# Stepwise changes to a nanobody against a Campylobacterota nucleotidyl transferase domain protein

The starting design was a 118-residue nanobody (VHH), modelled against a polymerase nucleotidyl transferase domain-containing protein from Campylobacterota.

Target sequence: MKDLFLLNTLKTLKPLLQKDGFIIDGVFGSYARDENTLQSDVDILYHLDDIFYSKYVGFTGFKKLDEIKKTISDSLGKKIDLAPKNNLSKTAQKYILSEVVYV

Starting nanobody: EVQLQESGGGLVQAGGSLRLSCAASGSTSSIYLWGWYRQAPGKQREVVAVILENGNTAYVDSVKGRFTISRDNAKNTVYLQMNSLKPEDTAVYYCNVGLYTRSDNNEWGKGTLVTVSS

Co-folded model of the target and the binder:
């Protein structure tokens, strides 16, 4: 992956978001393959730990994920898509995990 | 809808200190995220520090322990206190903000130049 601004920004945000139980795992898709264009969204793999579930129950959890998505997007100045690691189909896991650039 | 003005840059010797300011005007009540970024000649822009509405902060590893981001809500201003400056900190420094209103326009200003000489 050649986009160092993307990589370093995610590395910087990772401990901040981890306080809420949101764990950035890595980047996949066009940015990970160096096939991105100006119109490409950034595909980010994540998972949630028990801190998140204890802090953000029910509807509050959906709201918090939207806020985190916006925080990442605004810090990067790019549109992003979040993919939860633990909800991937076997096909998606094989494809995504083969190319993910971990942060 | 929010205008940003960076200031406080200059020439300083290694080991010295500077305090950068970013004053916001306009619809400032919608700001939830403040960030400082920098770009050295011939390099990609990098994040330096961010501060959220709740006061939580994050820093790029190269500045941890030396730089501090802070806010003055009464003045709608965010600061970057830069201590123990090194020549590798030489860059144009920019601020930017995240707004609740979901504006996608992250237009960069002219920034403020920091030059650290040995």
């Amino acid at each position: 992956m050649k986009d160092l601004f993307l990589l370093n920004t995610l590395k910087t945000l990772k401990p901040l978001l981890q306080k809420d139980g949101f764990i950035i795992d890595g980047v996949f898709g066009s940015y990970a393959r160096d096939e991105n264009t100006l119109q490409s969204d950034v595909d980010i793999l994540y998972h949630l730990d028990d801190i998140f579930y204890s802090k953000y129950v029910g509807f509050t959890g959906f709201k918090k994920l939207d806020e985190i998505k916006k925080t990442i997007s605004d810090s990067l100045g790019k549109k992003i898509d979040l993919a939860p690691k633990n909800n991937l189909s076997k096909t998606a896991q094989k494809y995504i995990l083969s190319e993910v650039v971990y942060v | 809808e929010v205008q940003l003005q960076e200031s406080g840059g200059g020439l300083v010797q290694a080991g010295g200190s500077l305090r950068l300011s970013c004053a916001a005007s306009g619809s400032t009540s919608s700001i939830y995220l403040w960030g400082w970024y920098r770009q050295a000649p011939g390099k990609q822009r990098e994040v330096v520090a961010v501060i959220l509405e709740n006061g939580n902060t994050a820093y790029v590893d190269s500045v941890k322990g030396r730089f501090t981001i802070s806010r003055d809500n009464a003045k709608n201003t965010v600061y970057l206190q830069m201590n123990s400056l090194k020549p590798e900190d030489t860059a144009v420094y920019y601020c930017n903000v995240g707004l609740y209103t979901r504006s996608d326009n992250n237009e960069w200003g002219k920034g403020t130049l920091v030059t650290v000489s040995s």

Numbering is sequential along each chain and follows no antibody scheme. All structures and binding changes here were predicted by computation, not observed in experiments.

The nanobody lay across two helical stretches of the target. On one, framework Tyr37 and Arg45 rested against target Phe5, and Val47 against target Thr9 and Thr12. CDR2 residues Leu52, Asn56 and Ala58 gathered around target Leu16, while framework Gln44 hydrogen-bonded to the backbone of target Lys2. On the other stretch, CDR1 Tyr32 covered target Lys70, Thr71 and Asp74, supported by Leu33 and CDR3 Leu99. Tyr37 also bonded to the backbone of target Ser75.

Each step changed the parent sequence, meaning the best design up to that point.

## Step 1: Arg102→Ser

Arg102 in CDR3 only grazed target Lys70. Our model estimated that replacing it with serine boosted binding, and the change was kept.

The Ser102 backbone hydrogen-bonded to target Lys70, and binder Asn105 gained bonds to target Asp74 and the backbones of Ser73 and Lys78. Removing a long, positive side chain near a lysine may have let the loop settle closer.

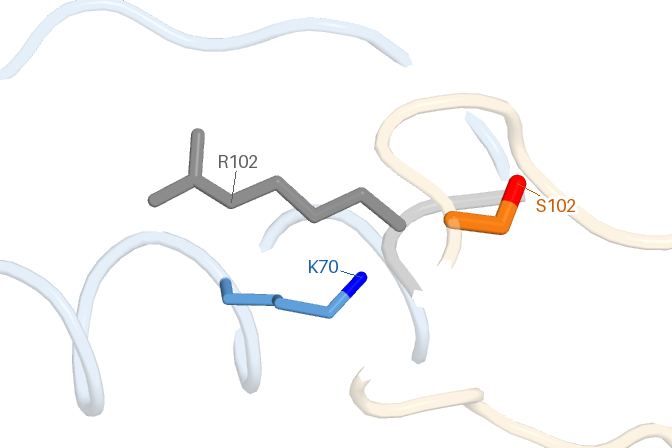
Arg102→Ser beside target Lys70, with the old side chain gray, the new one orange and the target blue. The close-ups each come from a single predicted structure, whose polar contacts are dashed; the discussion ignores those that don't recur across predictions.

## Step 2: Gly98→Ser

Gly98 in CDR3 made marginal contact with target Asp74. Following the change to serine, the complex showed severely impaired predicted binding, and the parent sequence stood.

The variant could not be placed reliably. Even a small side chain may have crowded this spot or disturbed a backbone shape that suited glycine.

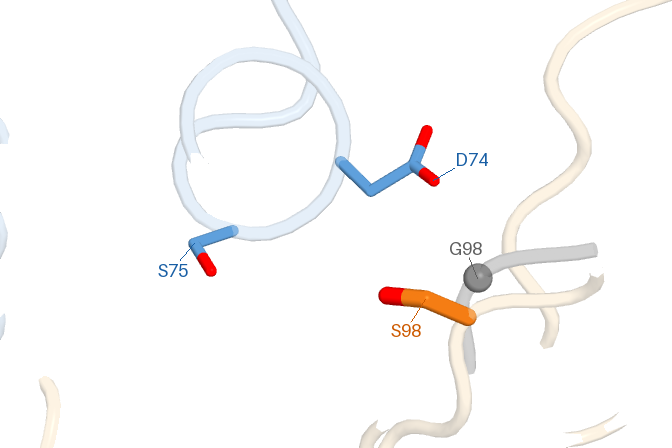
Gly98→Ser with target Asp74 and Ser75.

## Step 3: Gly98→Arg/Ser102→Asn

Gly98 lay at the edge of target Asp74, and the Ser102 backbone bonded to target Lys70. With arginine and asparagine in their places, the nanobody was predicted to bind far less readily, so both were dropped.

No dependable pose emerged. Arginine might have paired with the aspartate, but its bulk plausibly mattered more, although the two changes were not separated.

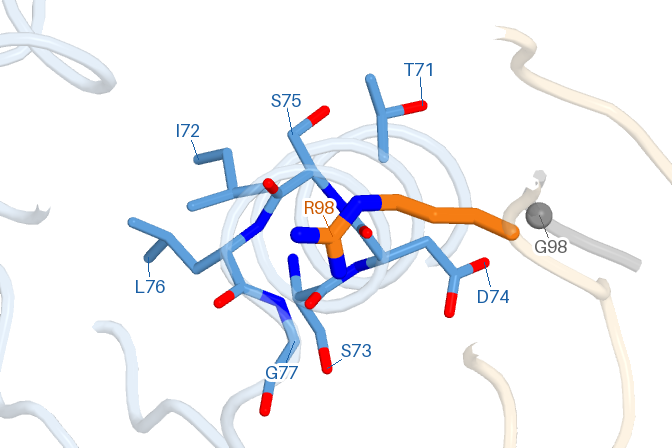
Gly98→Arg overlaid on the earlier pose, with target Thr71 through Gly77.

## Step 4: Asn56→Asp/Ser102→Gly

Asn56 in CDR2 leaned on target Leu16, while Ser102 held its backbone bond to target Lys70. The double variant's predicted affinity sank far below that of the parent sequence, which was retained.

The model found no convincing arrangement. A charge beside leucine or a more flexible CDR3 could each have been responsible.

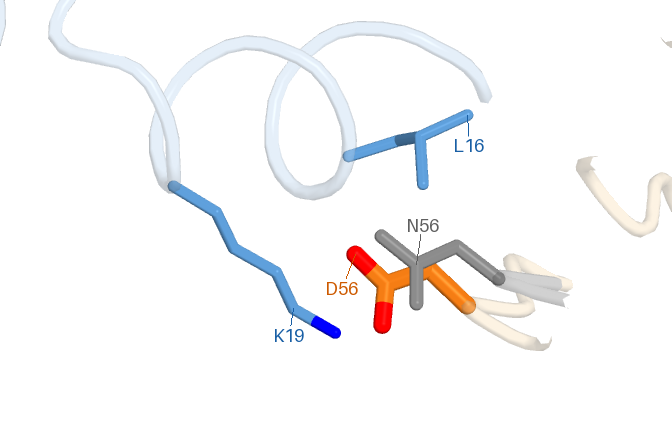
Asn56→Asp with target Leu16 and Lys19.

## Step 5: Leu33→Ser

Leu33 in CDR1 rested against target Asp74. Our model estimated that serine here greatly diminished binding, and leucine stayed.

The pose became uncertain. Although its target neighbour was charged, this position seemed to need nonpolar bulk more than a small hydrogen-bonding group.

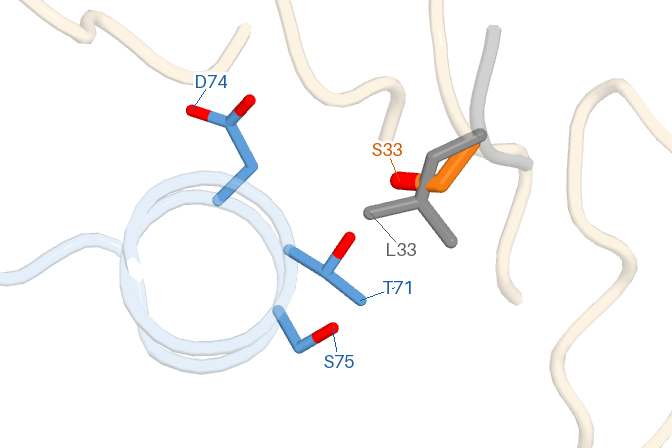
Leu33→Ser overlaid on the earlier pose, with target Thr71, Asp74 and Ser75.

## Step 6: Thr57→Ser/Asp104→Pro

Thr57 in CDR2 brushed target Leu16, and Asp104 in CDR3 formed a salt bridge with target Lys79. Following the changes to serine and proline, the complex showed improved computed binding, and both entered the parent sequence.

Ser57 remained peripheral, but Pro104 lay against target Ser73, Asp74 and Gly77. Binder Gln44 gained a bond to the backbone of target Phe5, while binder Asn105 lost its bonds to target Ser73 and Asp74 and its contact with Gly77. Proline may have stiffened the loop and fitted the helix end well enough to outweigh the lost polar contacts, though it was not tested alone.

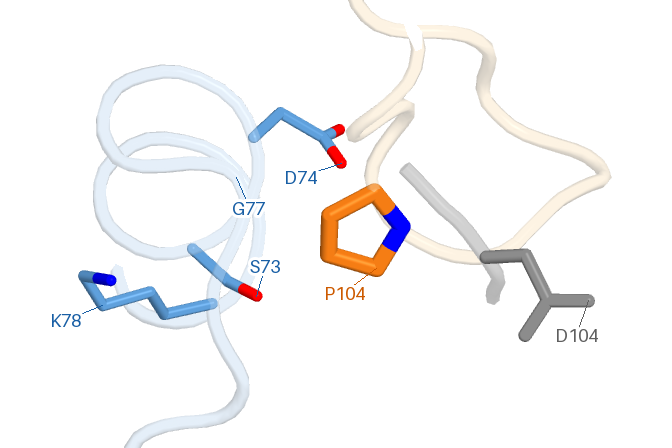
Asp104→Pro with target Ser73, Asp74, Gly77 and Lys78, the old binder overlaid on the new pose.

## Step 7: Ala58→Asn/Asn106→Gln

Ala58 in CDR2 sat against target Thr12 and Leu16, and Asn106 in CDR3 bonded to the backbone of target Gly77. Carrying Asn58 and Gln106, the nanobody was expected to bind much less readily and was set aside.

There was no trustworthy pose to inspect. Asparagine may have been too large and polar for alanine's site, or the longer glutamine may have misplaced a hydrogen bond.

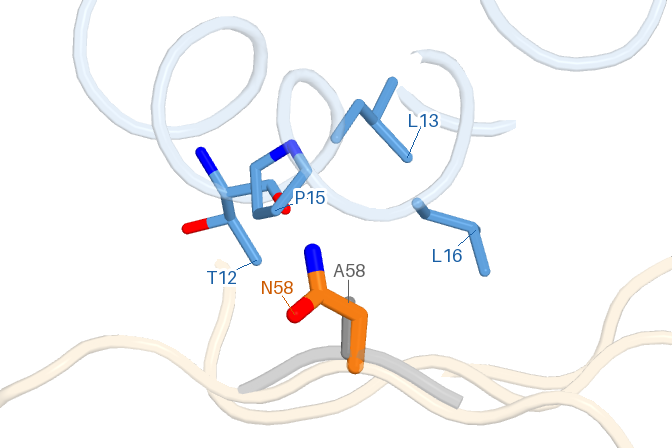
Ala58→Asn overlaid on the earlier pose, with target Thr12, Leu13, Pro15 and Leu16.

## Step 8: Tyr32→His/Gly98→Ala

Tyr32 lay across target Lys70, Thr71 and Asp74, hydrogen-bonding to the aspartate and to the backbones of the other two. Gly98 just reached the same aspartate. The variant's modelled affinity fell far below that of the parent sequence, and neither change was kept.

His32 retained packing against target Lys70 and a bond to Asp74, but lost tyrosine's other contacts. Ala98 now pressed on target Asp74, which Leu33 no longer did. Binder Asn56 gained packing against target Leu16, while Gln44 lost contacts with target Leu4 and Phe5. The smaller ring, the added methyl group or both probably unsettled the fit.

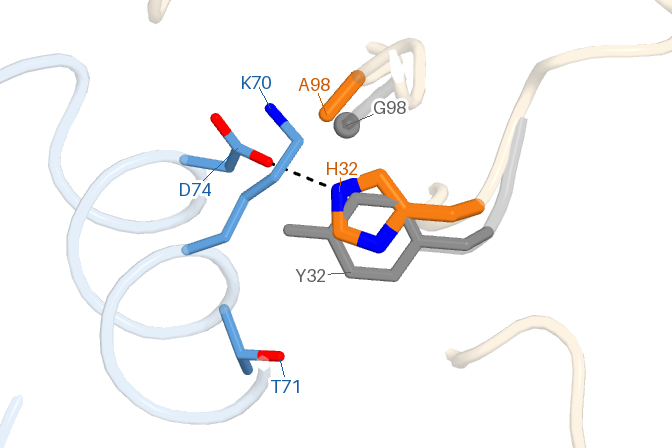
Tyr32→His/Gly98→Ala with target Lys70, Thr71 and Asp74.

## Step 9: Val50→Ile/Gly98→Val

Val50 in CDR2 lightly touched target Leu13 and Leu16, as Gly98 did target Asp74. Our model estimated that enlarging both sharply diminished binding, so the parent sequence stood.

No reliable complex was obtained. Every replacement of Gly98 had accompanied a large predicted loss, suggesting little room there, though Ile50 could also have contributed.

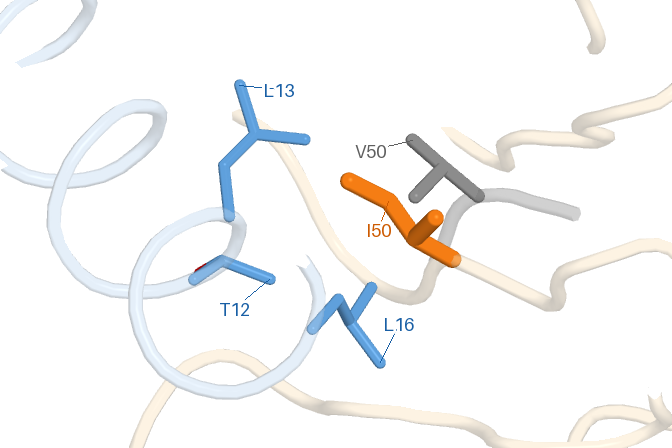
Val50→Ile with target Thr12, Leu13 and Leu16.

## Step 10: Tyr32→Leu/Leu99→Ser

Tyr32 spanned target Lys70, Thr71 and Asp74, and the Leu99 backbone bonded to that lysine. Following the changes to leucine and serine, predicted binding was heavily impaired, and the pair was discarded.

Leu32 touched only target Lys70, whereas Ser99 kept the backbone bond. Pro104 gained contact with target Lys78, and Gln44 lost its bond to target Phe5. Losing tyrosine's ring and hydrogen bonds seemed the likelier cause.

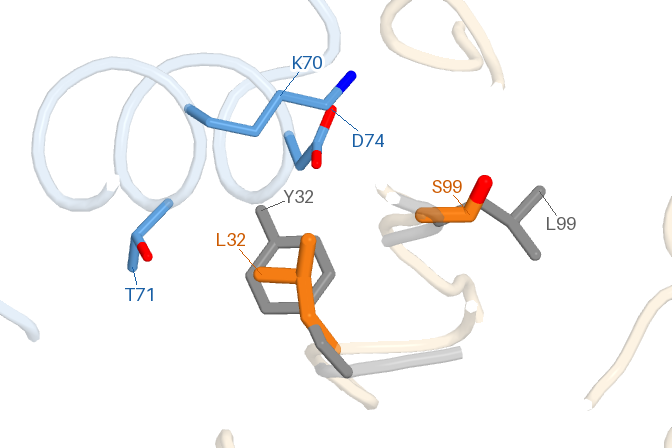
Tyr32→Leu/Leu99→Ser with target Lys70, Thr71 and Asp74.

## Step 11: Pro104→Lys/Asn106→His

Pro104 fitted against target Ser73, Asp74 and Gly77, and Asn106 bonded to that glycine's backbone. With lysine and histidine installed, the nanobody was predicted to bind far less readily, and neither was carried forward.

Neither new residue held a lasting contact. Binder Asn105 gained packing against target Gly77, but Gln44 lost it with target Leu4, and Ala58 with target Leu16. CDR3 probably lost its fit, perhaps aggravated by positive charge near target Lys78 and Lys79.

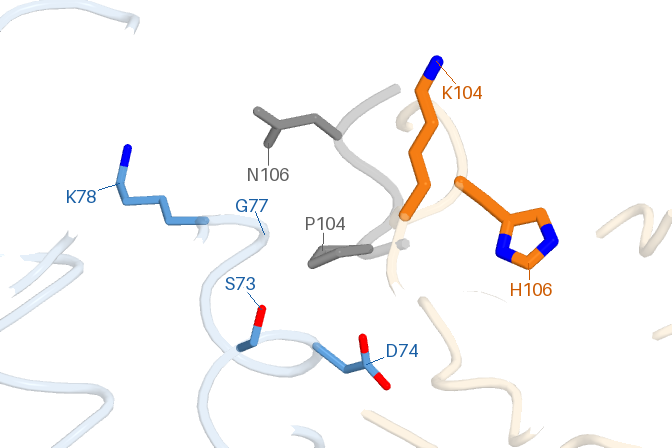
Pro104→Lys/Asn106→His with target Ser73, Asp74, Gly77 and Lys78.

## Step 12: Asn56→Gly/Leu99→Arg

Asn56 by now only skimmed target Leu16 and Lys19, while Leu99 bonded through its backbone to target Lys70. The variant's predicted affinity rose above that of the parent sequence, and both changes were adopted.

Gly56 still grazed target Leu16, Arg99 preserved the backbone bond, and Pro104 gained contact with target Lys78. Arginine formed no new salt bridge, and these small differences did not clearly explain the gain.

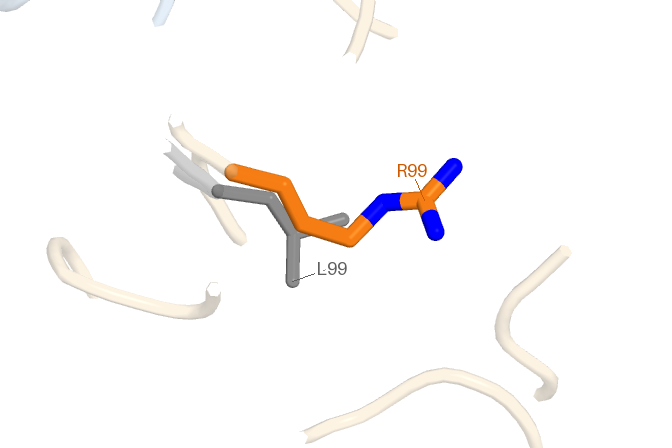
Leu99→Arg, with no target residue near enough to be drawn.

## Step 13: Tyr32→Arg/Ser103→Asn

Tyr32 held its network with target Lys70, Thr71 and Asp74, while Ser103 in CDR3 faintly touched target Lys70 and Asp74. Our model estimated that the two changes greatly diminished binding, and they were rejected.

Arg32 found no stable partner, and Asn103 only brushed target Lys79. Leu33 shifted from target Asp74 to Thr71. A positive charge near the aspartate apparently could not replace tyrosine's fit.

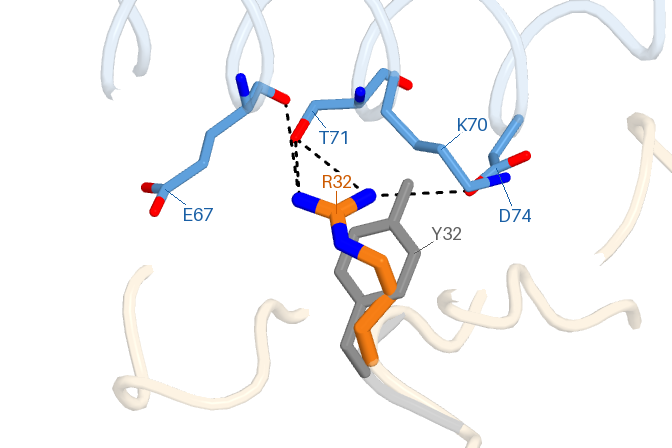
Tyr32→Arg with target Glu67, Lys70, Thr71 and Asp74.

## Step 14: Val50→Asp/Ser57→Ile

Val50 lay loosely beside target Leu13, Leu16 and Ser75, and Ser57 just reached target Leu16. Following the changes to aspartate and isoleucine, the complex showed much weaker computed binding, leaving the parent sequence in place.

The model could not settle on a pose. Burying a carboxylate near leucines was a plausible cost, though the bulkier Ile57 was not ruled out.

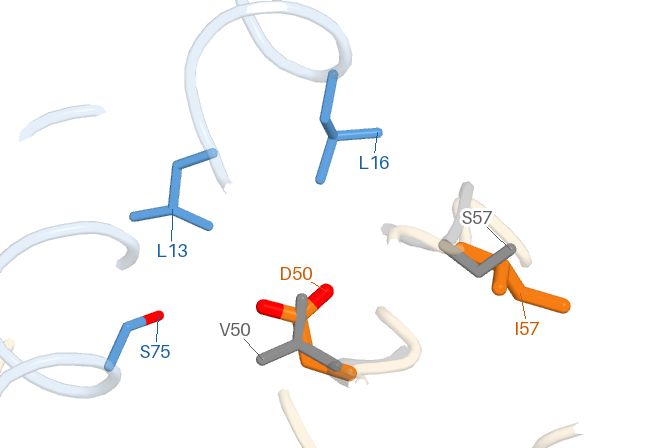
Val50→Asp/Ser57→Ile overlaid on the earlier pose, with target Leu13, Leu16 and Ser75.

## Step 15: Tyr32→Leu/Ser57→Thr

Tyr32 engaged target Lys70, Thr71 and Asp74, and Ser57 sat at the fringe of target Leu16. Given Leu32 and the original Thr57, the nanobody was expected to bind far less readily and was not kept.

Leu32 again reached only target Lys70, Thr57 stayed marginal, and Leu33 added contact with target Thr71. The resemblance to step 10 pointed to the missing tyrosine.

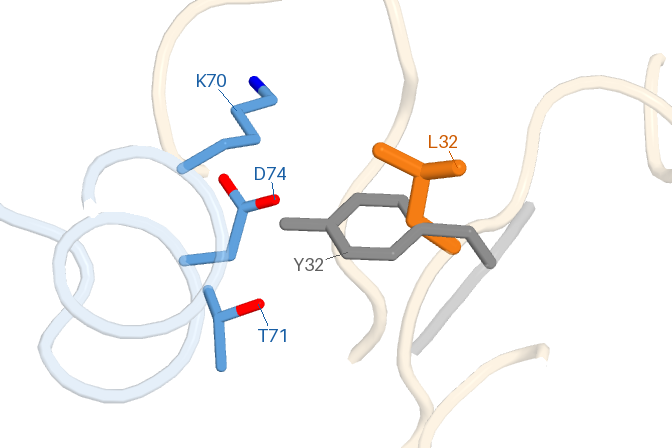
Tyr32→Leu with target Lys70, Thr71 and Asp74.

## Step 16: Ser102→Gly/Pro104→Asp

The Ser102 backbone bonded to target Lys70, and Pro104 rested on target Ser73, Gly77 and Lys78. The variant's computed affinity dropped far below that of the parent sequence, which was retained.

Neither Gly102 nor Asp104 maintained contact, and the aspartate's earlier salt bridge did not return. Adding glycine while removing proline probably left the loop too mobile.

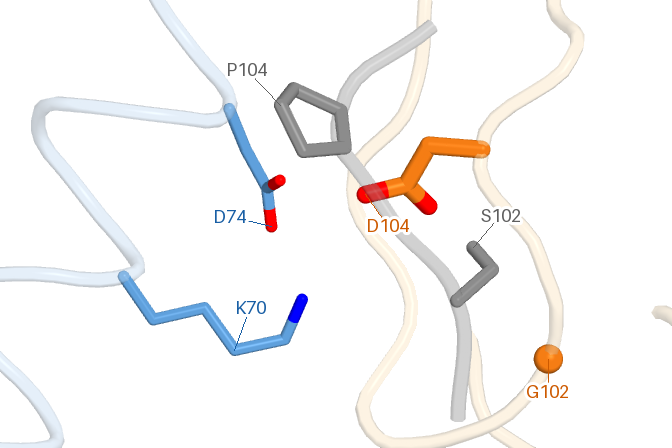
Ser102→Gly/Pro104→Asp with target Lys70 and Asp74, the old binder overlaid on the new pose.

## Step 17: Leu33→Phe

Leu33 still leaned on target Asp74. Our model estimated that phenylalanine left binding about the same, so leucine remained.

Phe33 contacted both target Asp74 and Ser75. The site appeared to accept a larger hydrophobic group without rewarding the extra contact.

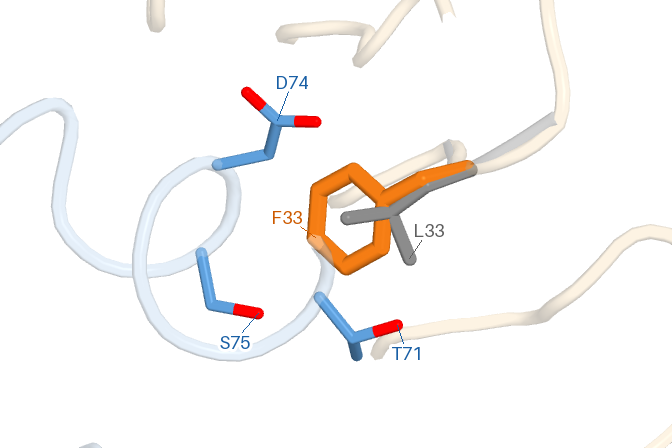
Leu33→Phe with target Thr71, Asp74 and Ser75.

## Step 18: Leu33→Arg/Ser57→Ala

Leu33 sat against target Asp74, while Ser57 hardly met target Leu16. Following the changes to arginine and alanine, modelled binding was severely impaired, and both were dropped.

No credible pose was found. As in step 5, losing a hydrophobic side chain at binder position 33 was a likely cause, although Ala57 was not tested separately.

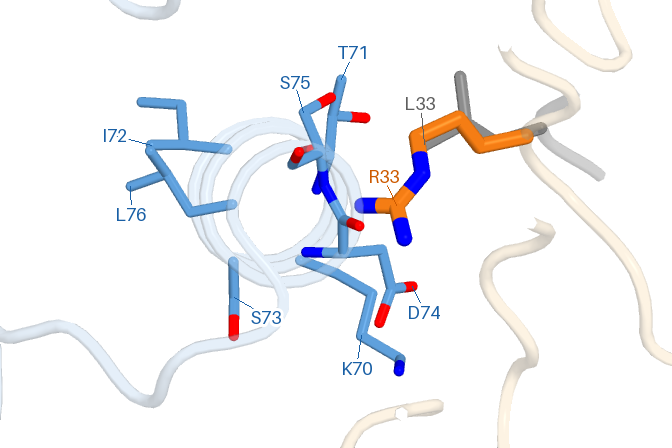
Leu33→Arg overlaid on the earlier pose, with target Lys70 through Leu76.

## Step 19: Leu33→Tyr/Gly56→Asn

Leu33 contacted target Asp74, and Gly56 grazed target Leu16. With tyrosine and asparagine substituted, the nanobody was predicted to bind less readily, and the parent sequence stood.

Tyr33 lay against target Ser75 instead, Asn56 skimmed target Leu16 and Lys19, and Ala58 lost its packing with target Thr12 and Leu16. Either the tyrosine hydroxyl or the restored asparagine may have nudged CDR2 away.

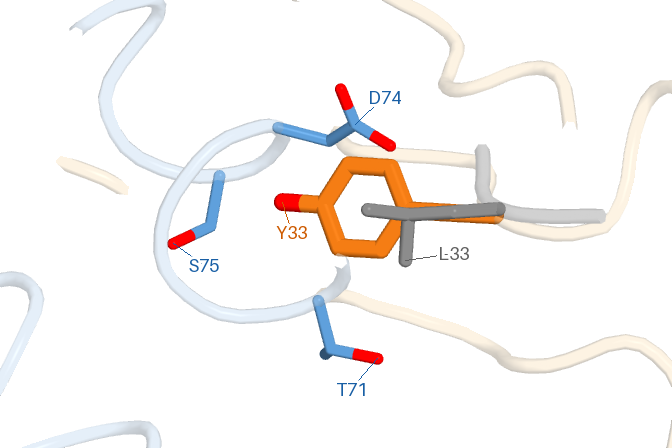
Leu33→Tyr with target Thr71, Asp74 and Ser75.

## The resulting design

Best sequence overall: EVQLQESGGGLVQAGGSLRLSCAASGSTSSIYLWGWYRQAPGKQREVVAVILENGGSAYVDSVKGRFTISRDNAKNTVYLQMNSLKPEDTAVYYCNVGRYTSSPNNEWGKGTLVTVSS

This design carried Asn56→Gly/Thr57→Ser/Leu99→Arg/Arg102→Ser/Asp104→Pro, from steps 1, 6 and 12. Its predicted binding was far better than that of the starting design, and its interface was modelled with confidence.

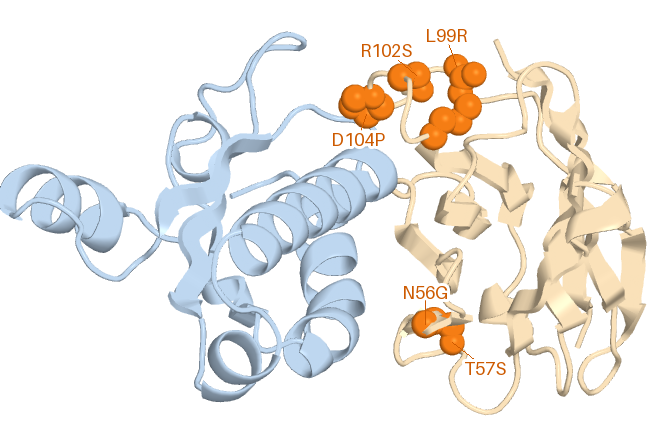
The final complex, with the target pale blue, the binder pale orange and the side chains that differ from the start as orange spheres.

## What the target wanted from a binder

The predictions favored a close fit around target Lys70 to Asp74. Binder Tyr32 supplied both a broad ring and hydrogen bonds, and all variants with histidine, leucine or arginine there fared much worse, though each carried a second change. Binder position 33 favored hydrophobic leucine or phenylalanine, and position 98 favored glycine over every side chain tried.

In the rest of CDR3, loop shape appeared to matter more than charge pairing. The favored combination had Arg99 and Ser102 bonding through their backbones to target Lys70, with Pro104 against target Ser73, Gly77 and Lys78. Near target Thr12 and Leu16, the best design kept nonpolar Val50, Leu52 and Ala58, with small residues at 56 and 57. Framework Tyr37, Gln44, Arg45 and Val47 also carried the interface but were never varied.

The predictions argued against placing charged or larger polar groups beside the target's leucines, loosening CDR3 at positions 102 and 104, and introducing arginine at 32, 33 or 98 merely because target Asp74 lay nearby.